Side-chain substitutions in a minibinder against a GIY-YIG domain-containing protein

The target is a GIY-YIG domain-containing protein from Chitinophagaceae, possibly just one domain of it: MIYTVYILFAPQYNKHYTGFTTDLELRLKSHNEFGKDWTARYRPWKLIYTKEFDTKALAMAFEKWLKTGVGRDFVKTLPH

The starting minibinder: DDDEDEDDDDDDRKRRKLAKVALALFDEMVEISSDPEASVEDIEEFFRKQLEKFRERRRDLSPEDAEEMYEDVEEMFEDVLEIVKKLRS

The two are predicted to dock like this:
Amino acid sequence: MIYTVYILFAPQYNKHYTGFTTDLELRLKSHNEFGKDWTARYRPWKLIYTKEFDTKALAMAFEKWLKTGVGRDFVKTLPH
Amino acid sequence: DDDEDEDDDDDDRKRRKLAKVALALFDEMVEISSDPEASVEDIEEFFRKQLEKFRERRRDLSPEDAEEMYEDVEEMFEDVLEIVKKLRS
Repeated sequence: MIYTVYILFAPQYNKHYTGFTTDLELRLKSHNEFGKDWTARYRPWKLIYTKEFDTKALAMAFEKWLKTGVGRDFVKTLPH
Repeated sequence: DDDEDEDDDDDDRKRRKLAKVALALFDEMVEISSDPEASVEDIEEFFRKQLEKFRERRRDLSPEDAEEMYEDVEEMFEDVLEIVKKLRS
């Protein structure tokens, strides 16, 4: 099973979102189209980063790391 | 070529460079963890050496930035090592 860690950027609000999923296409549609969580308020979201893992635990560890200060500094290096 | 403004965001630039190094180290940790020829002891030694190298680089930052960044990277290394130990046990 492939676990994809991803980062979204909302240009109109200068906001980032980090998550992981086993179905990236469906998850992106949820964030931008039909989902009802807090991310719906900041549409549209642009996908700026993905990284794939074979292990759920490693994907979760990477997602956790992306949500730290070091992770925020890394996100600043990405094309937005 | 005496532009004094070249280093206005020097700490921010150093943080970004070190964050890229930390990501590259994460990738190396995952790669060695998938190597069936590497023992848990070899993997643990590799992690500790990489963490010490990263610790030596923190002097490039302000004390507050250095402490925050090191703690984030150390926690990352510890989390990955724990996962590897469970997968290999």

All structures and binding outcomes here are computational estimates, and none has been measured.

1. The first round puts leucine in place of Arg15 and tyrosine in place of Val30 in binder helix 1, and glutamate in place of Asp72 in helix 3. Together they are expected to reduce affinity sharply relative to the template, the best design so far. Arg15 normally forms a salt bridge with target Asp73, which leucine cannot do. Val30 touches target Leu58, and Asp72 hydrogen-bonds to the target backbone at Gly69 and Val70. The variant cannot be placed reliably, so its contacts are unknown and the template stays.

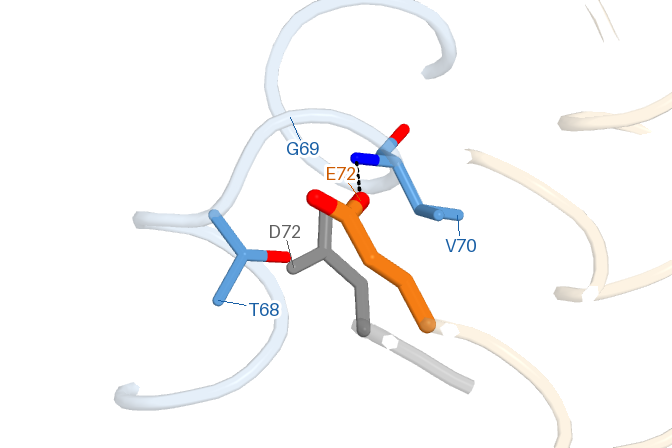
Glutamate in place of Asp72 near Thr68, Gly69 and Val70, with the old side chain gray, the new one orange and target residues blue. Throughout, dashed lines are the polar contacts of just the one model drawn; only those that persist from model to model count as bonds in the text.

2. Valine in place of Leu23 (helix 1), with glutamine in place of Asp72, is predicted to be helpful. The smaller valine still meets the target's aromatic Phe62, Trp65 and Phe74. Gln72 gives up contacts with target Thr68 and Gly69 but keeps the hydrogen bond to the Val70 backbone, while its own backbone bonds to Trp65. Binder Val80 also reaches target Leu58. The helices may now sit more snugly, though neither substitution can be credited alone. This becomes the template.

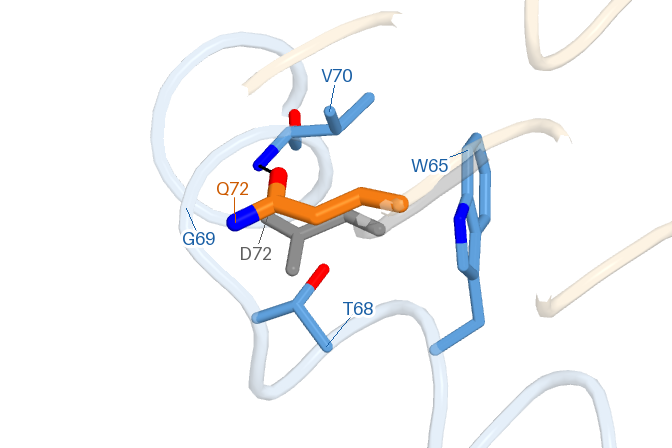
Glutamine in place of Asp72, with target Trp65, Thr68, Gly69 and Val70.

3. In helix 3, threonine in place of Val73 and leucine in place of Met76 are expected to enhance affinity. Valine only grazes target Trp65, whereas the similarly shaped threonine has a hydroxyl that hydrogen-bonds to it. Leu76 retains methionine's contact with Trp65 and adds target Ala61. Elsewhere, binder Phe26 gains target Lys51 and Gln72 gains Thr68, apparently outweighing the loss of the Gln72–Trp65 bond and of binder Leu87's packing on target Thr55. Both substitutions are carried forward.

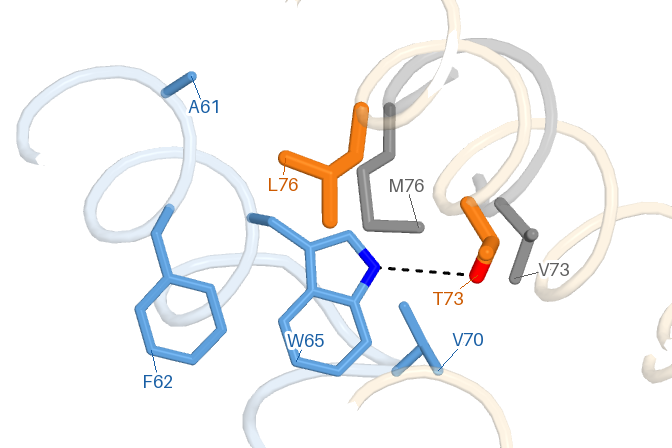
Leucine in place of Met76 and threonine in place of Val73, with target Ala61, Phe62, Trp65 and Val70.

4. Isoleucine in place of Lys17 (helix 1) and lysine in place of Glu74 (helix 3) are predicted to be harmless but bring no gain. Neither position has a lasting contact with the target before or after, which probably explains why the altered charges are tolerated. The template is unchanged.

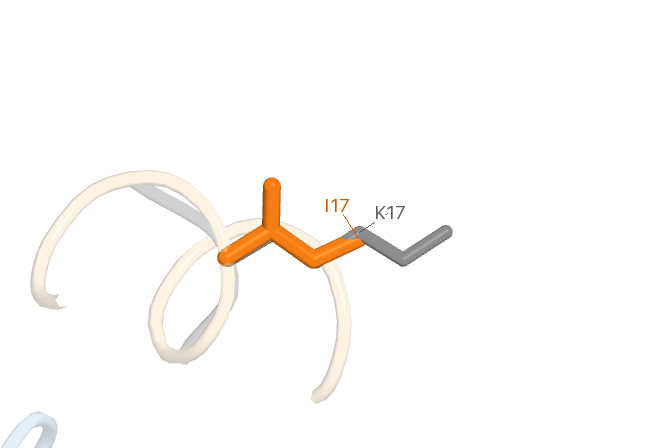
Isoleucine in place of Lys17, with no target residue near enough to draw.

5. With isoleucine in place of Phe26 (helix 1) and histidine in place of Leu76, affinity is expected to fall. Phe26 spans target Lys51, Phe53 and Phe62, while the shorter isoleucine holds only Phe62 and picks up Trp65. Binder Val23 loses Phe62, although Val30 gains Phe53. His76 keeps target Ala61 and Trp65, adds Phe62 and bonds to the Ala61 backbone, but a polar ring may be costly to bury there. The pair is dropped.

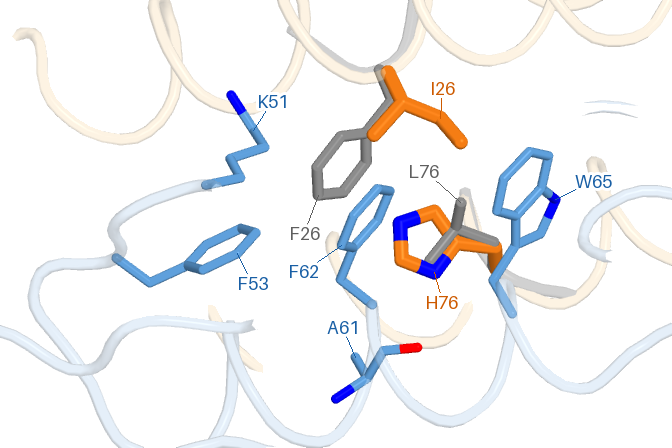
Histidine in place of Leu76 and isoleucine in place of Phe26, with target Lys51, Phe53, Ala61, Phe62 and Trp65.

6. This round combines leucine in place of Ala19 and asparagine in place of Ala22 (helix 1) with tryptophan in place of Val80 (helix 3). The set is predicted to be very harmful. In the template, Ala19 lies against target Asp73 and Phe74, Ala22 against Trp65, and Val80 against Leu58. All three replacements are larger, so crowding is plausible, but no dependable complex emerges to confirm it. None is kept.

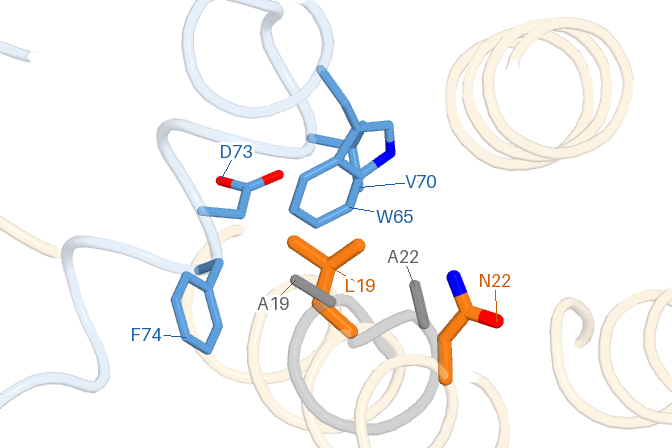
Leucine in place of Ala19 and asparagine in place of Ala22, overlaid on the earlier pose, with target Trp65, Val70, Asp73 and Phe74.

7. Arginine in place of Lys20 and methionine in place of Leu25, both in helix 1, are expected to leave affinity about the same. Arginine preserves lysine's charge and its contact with target Thr77, and position 25 has no steady partner with either side chain. The template stands.

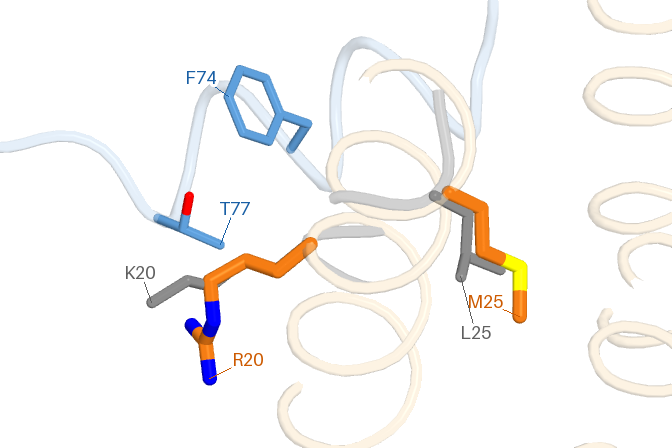
Arginine in place of Lys20 and methionine in place of Leu25, with target Phe74 and Thr77.

8. Glutamate in place of Arg15, glutamate in place of Gln72 and alanine in place of Asp79 (helix 3) are predicted to be severely harmful. The salt bridges from Arg15 to target Asp73 and from Asp79 to target Lys64 vanish, and the binder settles differently. Glu15 now bonds to the target backbone at Lys56 and Ala57, Ala79 meets Lys51, Phe53 and Phe62, and Glu72 lies near the like-charged Asp54. The lost charge pairs may have helped orient the binder. The variant is discarded.

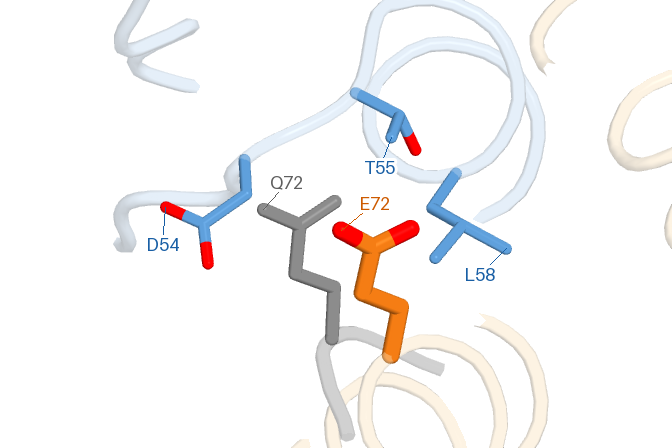
Glutamate in place of Gln72, with the old binder overlaid on the new pose, near target Asp54, Thr55 and Leu58.

9. Isoleucine in place of Phe26, joined in helix 3 by phenylalanine in place of Ile83 and methionine in place of Leu87, is expected to reduce affinity greatly. Contacts around Ile26 shift as in round 5. Phe83 keeps target Ala57 but trades Leu58 for Thr55, and Met87 loses leucine's faint contact with Thr55. Giving up hydrophobic partners on both helices is a likely cause. The template remains.

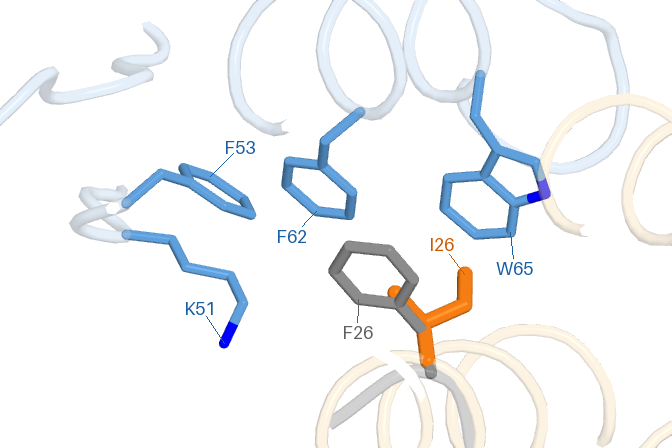
Isoleucine in place of Phe26, with target Lys51, Phe53, Phe62 and Trp65.

10. Arginine in place of Lys20, valine in place of Thr73 and alanine in place of Val84 (helix 3) are predicted to be strongly harmful. Arg20 still meets target Thr77, and position 84 has no steady contact either way. Valine cannot form the hydrogen bond to target Trp65, and binder Leu76 loses target Ala61. Binder Val30 regains target Leu58 and Gln72 its bond to Trp65, seemingly without compensating. The set is not adopted.

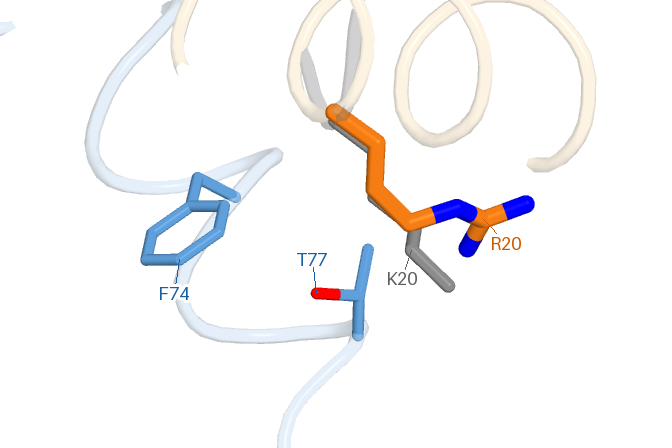
Arginine in place of Lys20, beside target Phe74 and Thr77.

11. For lysine in place of Asp27 (helix 1) and threonine in place of Val80, a large drop in affinity is expected. The salt bridge with target Lys51 gives way to a glancing contact between like charges. Thr80 still touches target Leu58, though with a more polar side chain. The binder's Val23–Phe62, Phe26–Lys51 and Thr73–Trp65 contacts with the target also go, suggesting a wider loosening. The template is retained.

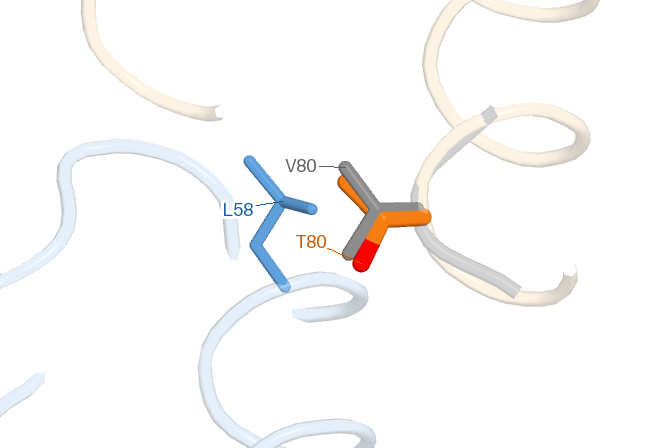
Threonine in place of Val80, beside target Leu58.

12. Arginine in place of Lys20 with alanine in place of Leu87 is predicted to be harmless, with no benefit. Arg20 holds target Thr77, and binder Val30 picks up target Leu58. Leu87 only brushes target Thr55, so losing that contact appears to cost little. Neither substitution is carried forward from this round.

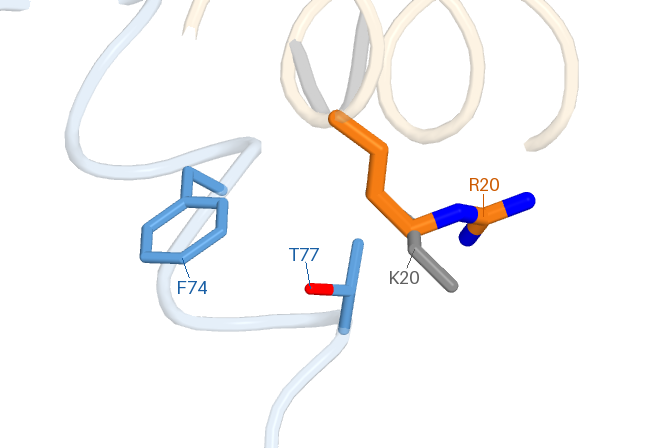
Target Phe74 and Thr77 beside arginine in place of Lys20.

13. Arginine in place of Lys20, alanine in place of Lys53 (helix 2) and valine in place of Thr73 are expected to reduce affinity substantially. Position 53 has no steady contact, and Arg20 keeps target Thr77. As in round 10, the Thr73 bond to target Trp65 and Leu76's contact with target Ala61 disappear, while Gln72 bonds to Trp65. Since Arg20 is tolerated in rounds 7 and 12, the missing hydroxyl is the likeliest shared cause, although it is never tested alone. The template stays.

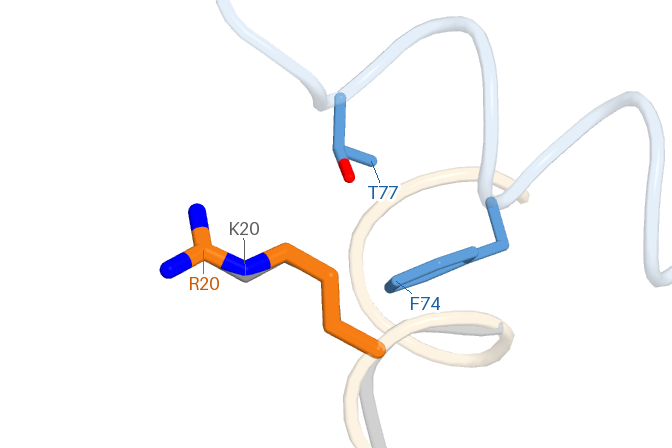
Position 20 with arginine in place of lysine, near target Phe74 and Thr77.

14. Serine in place of Ala19, tryptophan in place of Ala22 and tyrosine in place of Gln72 are predicted to be highly harmful. The template's alanines rest against target Asp73, Phe74 and Trp65, and Gln72 bonds to the target's Val70 backbone. Two bulky rings may not fit here, but the variant has no trustworthy placement from which to judge. It is set aside.

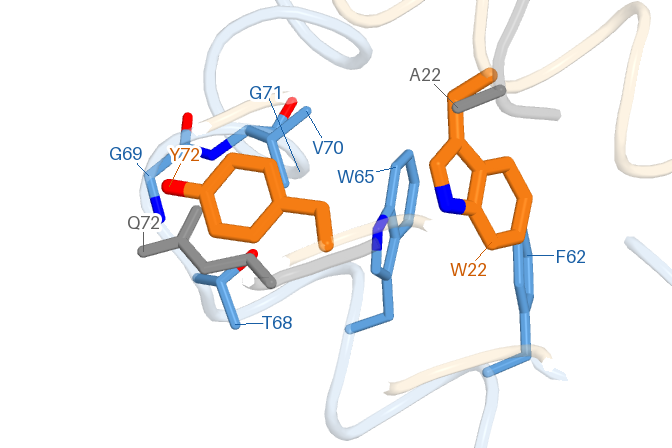
Tyrosine in place of Gln72 and tryptophan in place of Ala22, overlaid on the earlier pose, with target Phe62, Trp65, Thr68, Gly69, Val70 and Gly71.

15. Tyrosine in place of Arg15 and glutamine in place of Ala19 are expected to reduce affinity. The binder moves to a different pose, in which Gln19 rests on target Thr55 and Tyr15 scarcely reaches it. Losing the salt bridge to target Asp73 while enlarging a side chain next to Asp73 and Phe74 may dislodge helix 1. The template is kept.

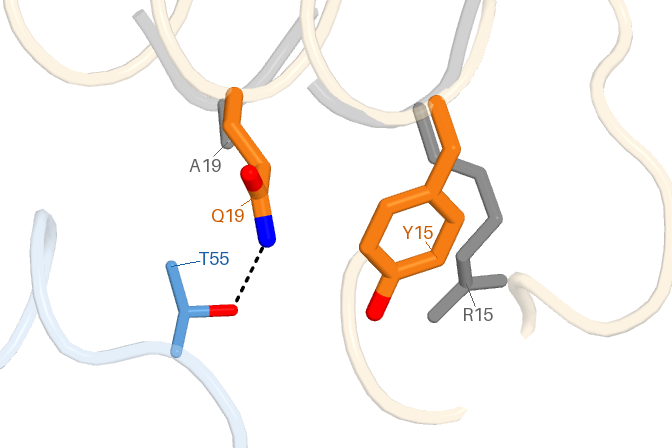
Glutamine in place of Ala19 and tyrosine in place of Arg15, with the old binder overlaid on the new pose, near target Thr55.

16. Isoleucine in place of Leu76 and glutamate in place of Ile83 are predicted to be very harmful. Ile76 keeps target Ala61 and Trp65 and adds Lys64. Glu83 keeps target Ala57 but loses Leu58, bringing a charge to a nonpolar patch, a plausible liability. Binder Phe26 exchanges target Lys51 for Trp65, and new hydrogen bonds from Gln72 to target Thr68 and Gly69 do not appear to offset the damage. The pair is dropped.

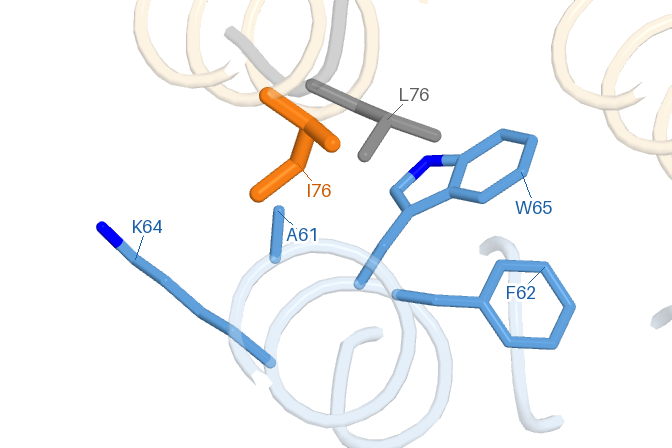
Isoleucine in place of Leu76, with target Ala61, Phe62, Lys64 and Trp65.

17. Arginine in place of Lys20, lysine in place of Glu28 (helix 1) and lysine in place of Phe47 (helix 2) are expected to enhance affinity. Arg20 now meets target Phe74 as well as Thr77, while positions 28 and 47 have no steady contact before or after. Arginine brings no gain in earlier rounds, so the contacts do not fully explain this result. All three substitutions enter the template.

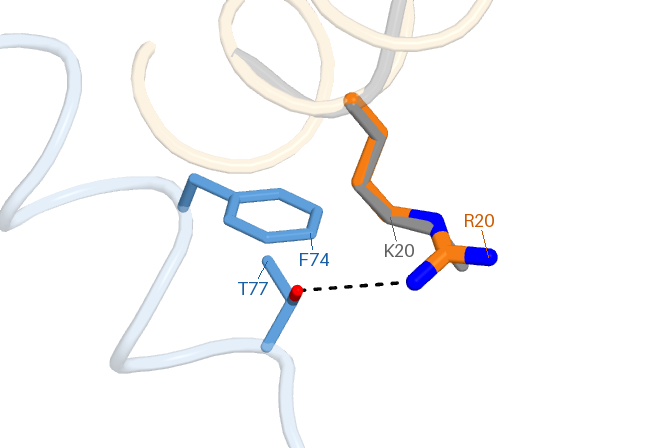
Arginine in place of Lys20, shown with target Phe74 and Thr77.

The design from round 17 is the best overall, with a confidently modelled interface and much better predicted binding than the start. It carries Arg20, Val23, Lys28, Lys47, Gln72, Thr73 and Leu76.

Its sequence: DDDEDEDDDDDDRKRRKLARVAVALFDKMVEISSDPEASVEDIEEFKRKQLEKFRERRRDLSPEDAEEMYEQTEELFEDVLEIVKKLRS

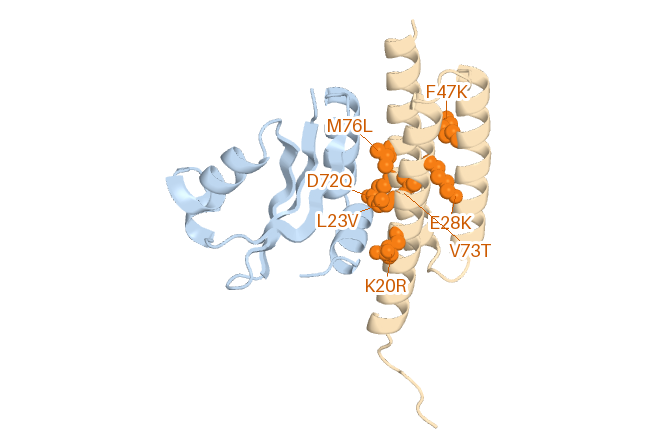
The final complex, with the target pale blue, the binder pale orange and side chains that differ from the start as orange spheres.

The predictions favor a hydrophobic face on binder helices 1 and 3, fitted to target Leu58, Phe62, Trp65 and Phe74. That means small alanines at 19 and 22, valine at 23, an aromatic ring at 26, and aliphatic side chains at 76, 80 and 83. They also favor glutamine at 72, bonded to the target's Val70 backbone, and threonine at 73, although its bond to Trp65 is not a steady feature of the final model.

Around this core, the favored designs pair binder Arg15 with target Asp73, Asp12 with Lys76, Asp27 with Lys51, and Glu75 and Asp79 with Lys64. Because substitutions come in groups, individual roles remain inferences. The predictions argue against breaking the charge pairs at 15, 27 and 79, enlarging the alanines, shrinking Phe26, or placing polar groups against Leu58.